Student: The target is an ATPase from Actinomycetes, or possibly one domain of it: MAHIAVIGERARVEGWALGGALAVPADDPDEVRAAWHALDDDVSVVVLTPAAARCLEEERERHPDAVLIVVTPP

The starting design is an antibody Fv: VH: QVQLVQSGAEVKKPGSSVKVSCKASGYTLDESFVNWVRQAPGQGLEYLGIILVEWDISNYNEKFKGRVTITADKSTSTAYMELSSLRSEDTAVYYCARNDEFSEDPEALPEVWGQGTMVTVSS VL: DVVMTQSPLSLPVTLGQPASISCRSSQSVELLNGIEVLYWFQQRPGQSPRRLIYQASYRDSGVPDRFSGSGSGTDFTLKISRVEAEDVGVYYCMQVFEGPQTFGQGTKLEIK

The predicted pose of the binder on its target:
Amino acid sequence: MAHIAVIGERARVEGWALGGALAVPADDPDEVRAAWHALDDDVSVVVLTPAAARCLEEERERHPDAVLIVVTPP
Amino acid sequence: QVQLVQSGAEVKKPGSSVKVSCKASGYTLDESFVNWVRQAPGQGLEYLGIILVEWDISNYNEKFKGRVTITADKSTSTAYMELSSLRSEDTAVYYCARNDEFSEDPEALPEVWGQGTMVTVSS
Amino acid sequence: DVVMTQSPLSLPVTLGQPASISCRSSQSVELLNGIEVLYWFQQRPGQSPRRLIYQASYRDSGVPDRFSGSGSGTDFTLKISRVEAEDVGVYYCMQVFEGPQTFGQGTKLEIK
């Protein structure tokens, strides 16, 4: 089964996980990159905060088939 | 008050299909992740799948490959789970549960579960 | 699939006493950054499940501080410091590290 992952600042992601999406808090660029590379090869969708998305611009070759969704803040 | 209200109990024959609805009240679903979980009588919880309502992207537990379909209708704030080719072992209470999308409001509502829908499969 | 094994499966407890529930996974659920992707749910009789603990040790909103989670790798524990009557129900651990997401068998907590 493919995973859905959510990567972003702890305050934004910590309360979101309900079994169906893997919430991975990451507060700085090194943590975001570590979280990105640690995701399982079967991840199909990665939801990113805008800050997390900017950190991954040069890392996109990992998980090339995953759908990337950047959350727009309300 | 935020609630998820599920459709009523159903009795089905083997080989048929069931479609359970899950309607949001108090908030809209269009920025939500909706999960589906079931529980057979006297048994534990089993994960079925998820829909990211905003983008209409669904993902399923492979155990149910080809039998489960999860959809949503943004205009009515309702998510649906359809299970086909029903067997007696599909008898269970089916739950929907949602997560909100990201929020900067510390009072944002937590995880919300529907009340459950009993589906009984018998001849 | 990652198998989650809970013990005990039945847990009778005297009101006001502590309770402890163990959950063991068949493989590590720890991310490289140290986060344990392990959750605890409570299901009171006749009710829907409710998340208590996320990421092994963080209490969800509105969860009393008598509930605490701990553990790492493959071994996790949910503790209730002083059991109250409303704590009766079934408790489940769940992993989200590797698909499909899987639950433990449940631990039924009862007042004796």

How does it sit on the target?

Tutor: The predictions cannot place it with any certainty. Every effect on binding we discuss, like every structure, comes from computation and not from experiment. Numbering runs sequentially along each chain, without an antibody scheme, and binder residues are marked VH or VL.

Student: What does VH N99Y, in CDR-H3, do?

Tutor: Predicted binding is reduced. Neither the asparagine nor the larger tyrosine gives a reliable pose, so contacts cannot explain why. The starting design remains the running best.

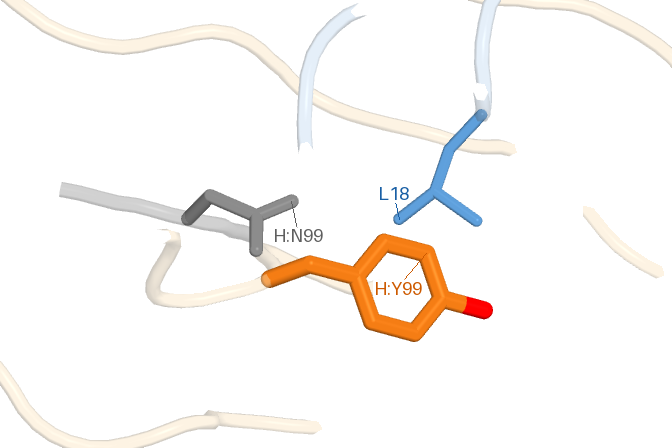
VH N99Y near target L18, with the old binder overlaid on the new pose; close-ups show the old side chain in gray, the new in orange and target residues in blue. Dashes in these pictures mark polar contacts in a single prediction; the text follows the consensus of the predictions, so the two can differ.

Student: And VL E98K, in CDR-L3?

Tutor: Predicted binding is much stronger, and this mutant becomes the running best. The antibody now has a well-defined pose, with the lysine forming a salt bridge to target D40. Glutamate would probably be repelled by that acidic spot, so reversing the charge may turn a penalty into an attraction.

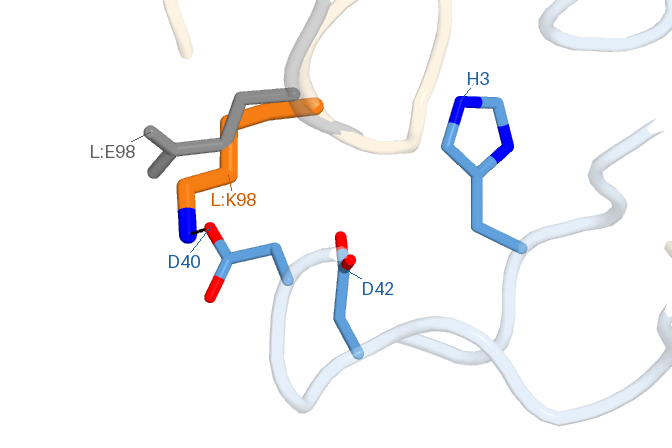
VL E98K with target H3, D40 and D42.

Student: With that lysine kept, how does VH F33Y fare?

Tutor: It is a far poorer predicted binder. This CDR-H1 phenylalanine rests against a hydrophobic patch of target V6, W16, A21 and V47, whereas the tyrosine mutant cannot be placed reliably. Tyrosine adds only a hydroxyl, which suggests that the patch lacks room or a polar partner at the ring's tip.

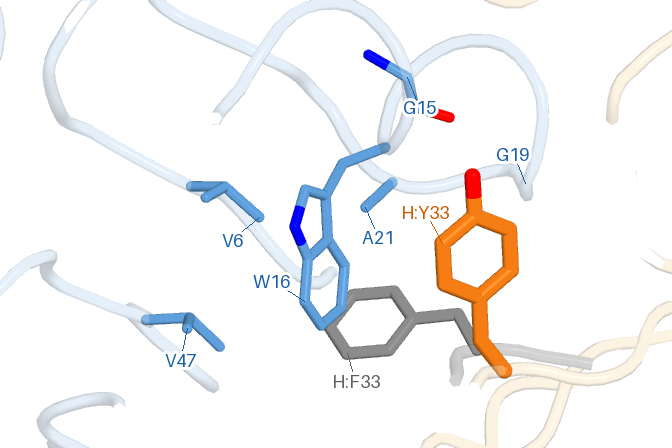
VH F33Y with target V6, W16, A21 and V47.

Student: What about VL V96N, in CDR-L3?

Tutor: Predicted binding is essentially unchanged, so valine stays. Both residues make a backbone hydrogen bond to target H3. Asparagine trades packing on target G19 and L22 for a hydrogen bond to the A21 backbone. Elsewhere, VH N35 gains a bond to the target backbone while VL Q101 loses one, so the exchanges may cancel.

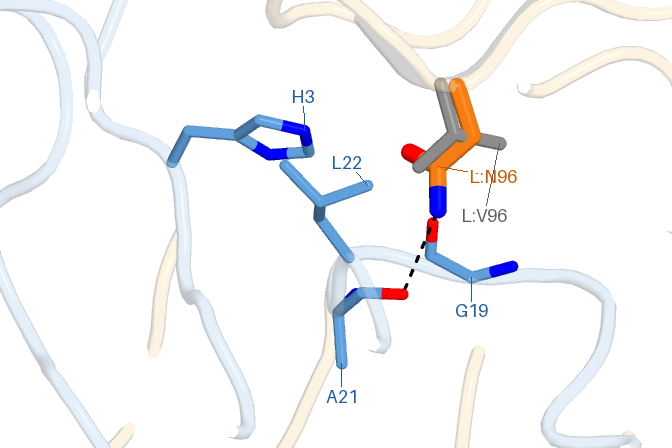
VL V96N with target H3, G19, A21 and L22.

Student: How does VH N99V compare?

Tutor: It is about level in silico and is not kept. Asparagine bonds to the backbone of target G15 and touches W16 and L18. Valine gives up that bond and lies against target W16 and A17, where its nonpolar surface may compensate.

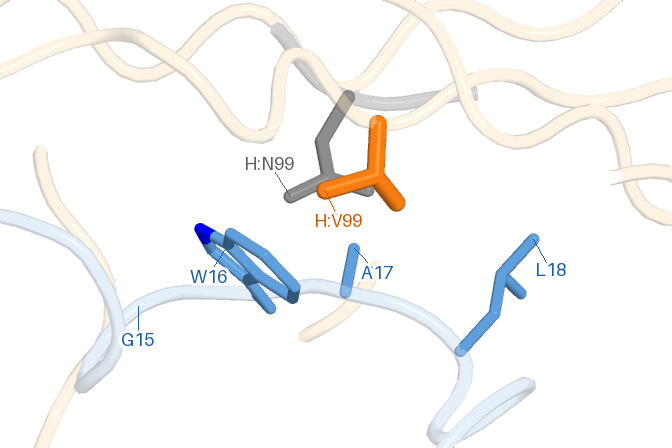
VH N99V with target G15, W16, A17 and L18.

Student: What happens with VH F102Y, further along CDR-H3?

Tutor: Predicted affinity hardly moves, and the running best stands. Either ring lies against target W16 and T72. The mutant loses a backbone hydrogen bond to target R12 but packs against R12 and P73, with no evident net benefit.

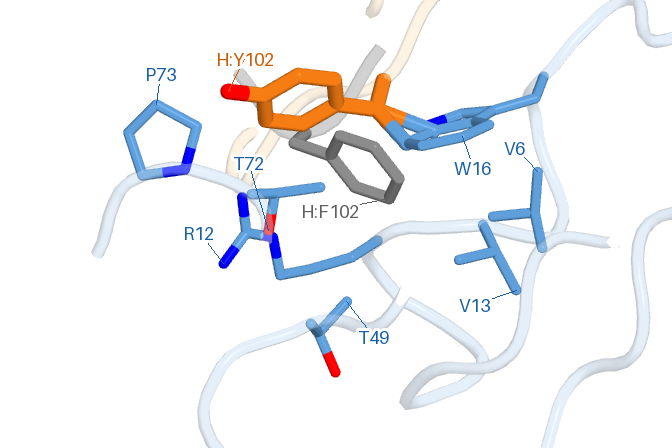
VH F102Y with target R12, W16, T72 and P73.

Student: And VH F33A?

Tutor: Predicted binding is about the same, so phenylalanine stays. Alanine still touches target W16 but no longer reaches V6, A21 or V47. VH L52 now meets target W16 too, perhaps making up for the missing ring. Removing bulk here is tolerated much better than adding the hydroxyl.

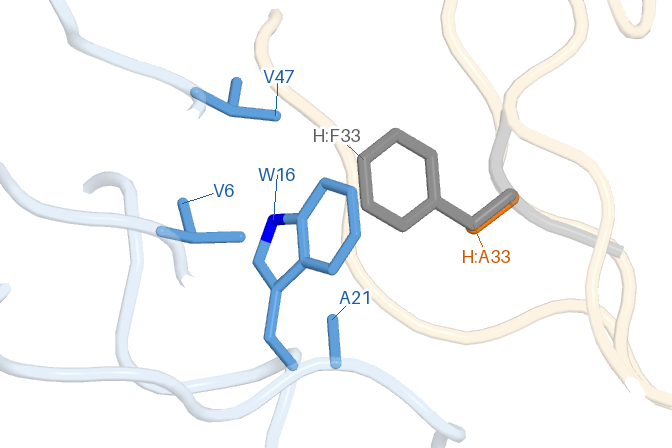
VH F33A with target V6, W16, A21 and V47.

Student: What does VH N99S give?

Tutor: This mutant underperforms in silico. Like valine, serine touches target W16 and A17 and lacks the bond to G15, so that loss alone cannot explain the result. Its small polar side chain may compensate less well. The mutant also loses the bond from VL V96 to target H3 and the contact of VL P100 with target M1.

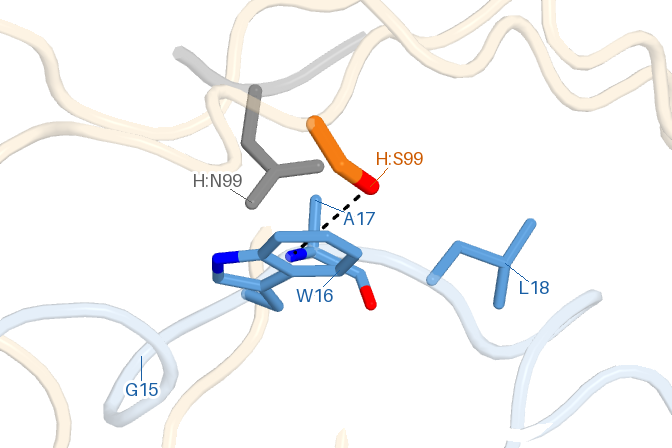
VH N99S with target G15, W16, A17 and L18.

Student: How about VL K98R?

Tutor: Predicted affinity holds steady, and lysine is retained. Arginine forms salt bridges with target D40 and D42, where lysine pairs only with D40. Either positive residue seems sufficient, and the added bridge brings no clear advantage.

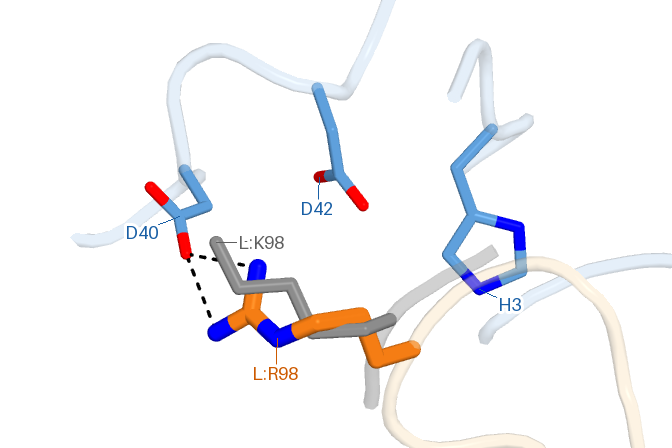
VL K98R with target H3, D40 and D42.

Student: What is the effect of VH F102N?

Tutor: There is little change in predicted binding, and the mutation is set aside. Asparagine only grazes target W16, losing the ring's packing and the backbone bond to target R12. That suggests the phenylalanine contributes less than its contacts imply.

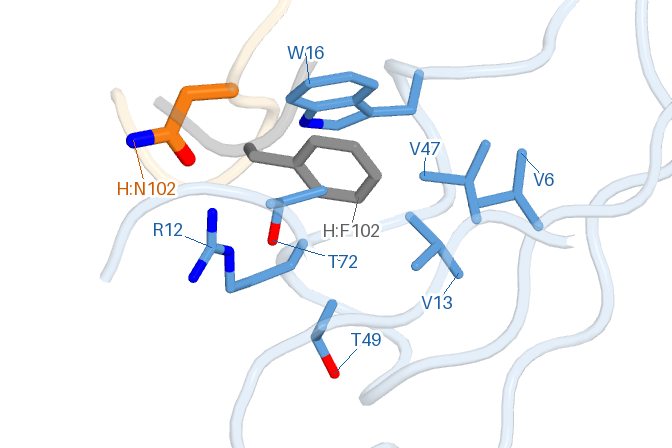
VH F102N with target R12, W16 and T72.

Student: And VH D100R, in the same loop?

Tutor: Predicted affinity rises, so this mutation joins VL E98K in the running best. Aspartate has no consistent contact with the target, while arginine hydrogen-bonds to the backbone of target E14. Its reach and positive charge plausibly suit the surroundings of that glutamate. VH F33 loses touch with target A21, apparently an affordable cost.

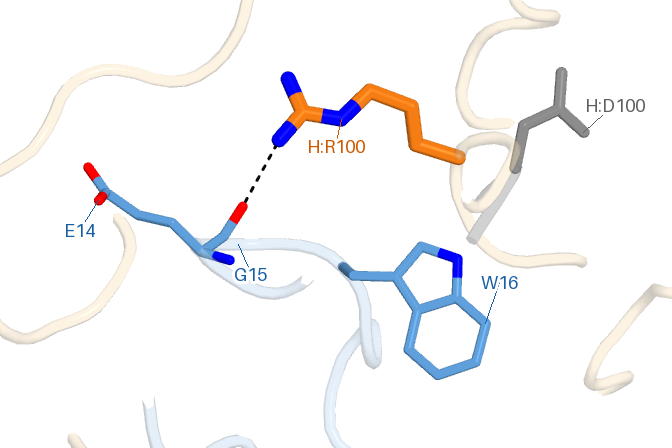
VH D100R with target E14, G15 and W16.

Student: On that background, what does VL M94W do?

Tutor: It leaves predicted binding much as it is, and methionine stays. This CDR-L3 residue touches target G19, and tryptophan extends to L18 as well. Other contacts appear, including VL F41 against target L18 and VH N59 against target A2, yet the extra packing yields no clear gain.

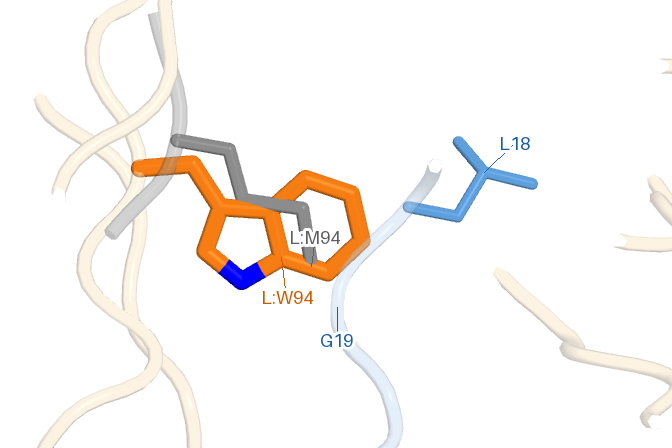
VL M94W with target L18 and G19.

Student: What about VH W55D, in CDR-H2?

Tutor: Predicted binding is weaker. Tryptophan spreads across target V47, V70, V71 and T72, while aspartate reaches only V70. A short, charged side chain is probably a poor match for this largely hydrophobic strand surface.

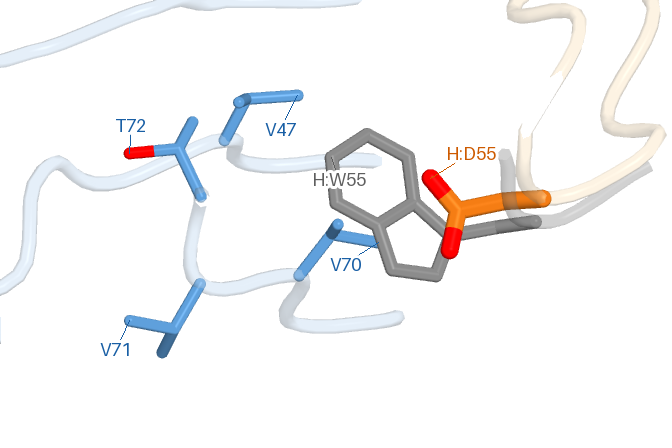
VH W55D with target V47, V70, V71 and T72.

Student: How does VH F102V do?

Tutor: It roughly matches the running best in silico and is not adopted. In that design, phenylalanine contacts target V6, R12, V13, W16 and T49, whereas valine sits against the helical residues A11 and R12. Neighbours adjust too: VH R100 gains a backbone-to-backbone bond with target G15, and VL R51 loses its bond to that glycine.

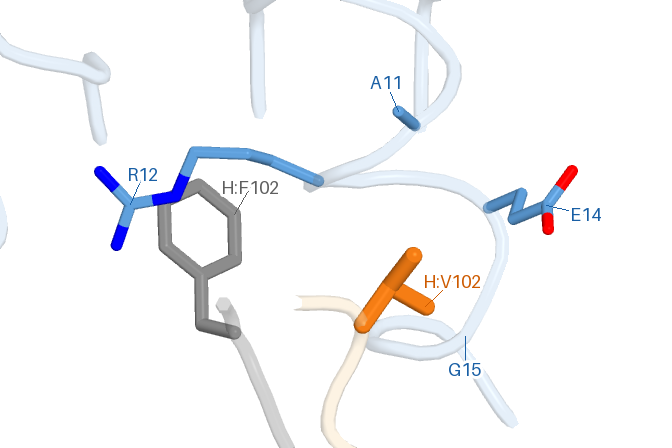
VH F102V with target A11, R12, E14 and G15, the old binder overlaid on the new pose.

Student: And VH F102D?

Tutor: Predicted binding is improved, making this the running best. Aspartate also sits against target A11 and R12, with the same exchange of bonds at G15, so that shift alone is unlikely to be the cause. Here, though, VH S103 gains a backbone-to-backbone bond with target A11. That may help, as may a negative charge near target R12, although no salt bridge to it is predicted.

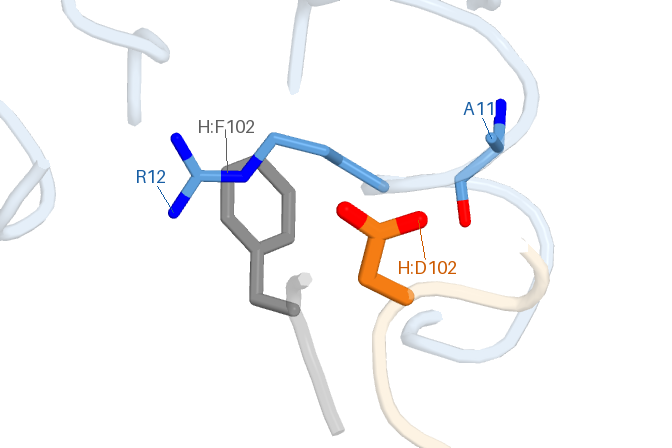
VH F102D with target A11 and R12, the old binder overlaid on the new pose.

Student: With that aspartate in place, what comes of VH W55M?

Tutor: Predicted affinity falls sharply. Tryptophan covers target V47, V70 and T72, but methionine keeps only V70, and VH L52 loses contact with target I4. Since methionine is itself hydrophobic, this surface seems to need the broad, flat ring as well.

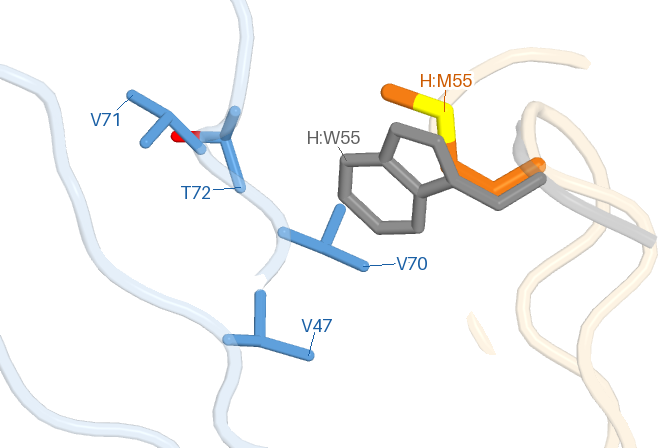
VH W55M with target V47, V70, V71 and T72.

Student: What does VH F33S do?

Tutor: Predicted binding is effectively unchanged, and phenylalanine remains. Serine keeps target W16 while losing V6 and V47, and VH L52 again picks up target W16. As with alanine, a neighbour may be covering for the smaller side chain.

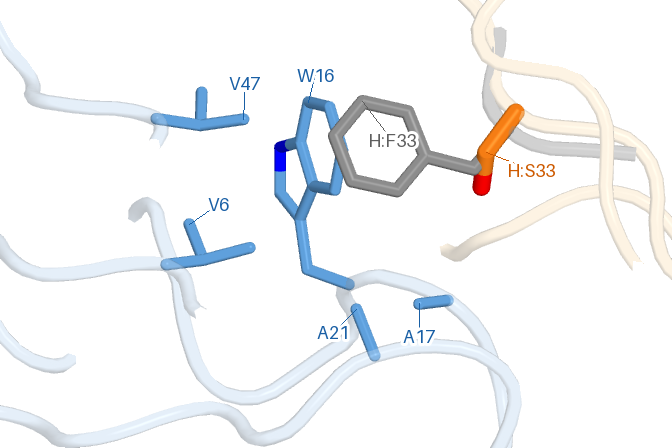
VH F33S with target V6, W16 and V47.

Student: Which design ranks highest overall?

Tutor: The one carrying VL E98K + VH D100R + VH F102D, a far better predicted binder than the start, with a well-defined interface: VH: QVQLVQSGAEVKKPGSSVKVSCKASGYTLDESFVNWVRQAPGQGLEYLGIILVEWDISNYNEKFKGRVTITADKSTSTAYMELSSLRSEDTAVYYCARNREDSEDPEALPEVWGQGTMVTVSS VL: DVVMTQSPLSLPVTLGQPASISCRSSQSVELLNGIEVLYWFQQRPGQSPRRLIYQASYRDSGVPDRFSGSGSGTDFTLKISRVEAEDVGVYYCMQVFKGPQTFGQGTKLEIK

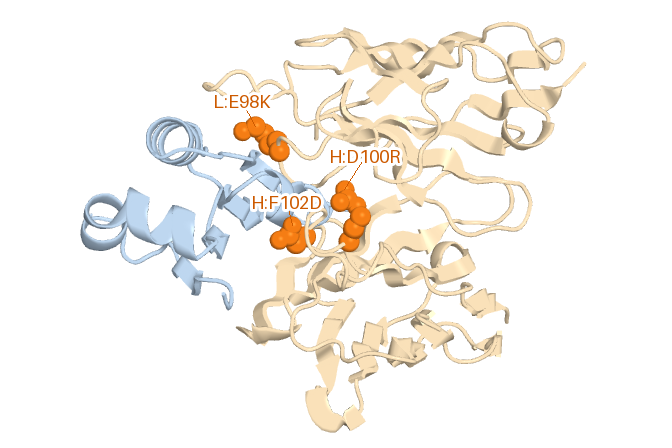
The whole final complex, with the target in pale blue, the binder in pale orange and side chains that differ from the start as orange spheres.

Student: So what does this target want from a binder?

Tutor: The predictions favor hydrophobic coverage combined with suitably placed charges. The target's loop from G15 to G20 is held by both chains, through residues including VH N35, Y47 and N99 and VL Y39, R51 and Q101. On the hydrophobic surface around target V47 and V70, tryptophan at VH 55 is preferred to aspartate or methionine.

For charges, they favor arginine at VH 100, which in the final design forms a salt bridge with target E14, and aspartate at VH 102, beside target A11 and R12. VL 98 does well with lysine or arginine. Its bridge to target D40 is not among the final contacts, so avoiding glutamate there may matter more than that particular pairing.

VH 33 accepts phenylalanine, alanine or serine, and VH 99 accepts asparagine or valine. The predictions argue against tyrosine at VH 33, serine at VH 99 and, at least in the starting design, tyrosine at VH 99.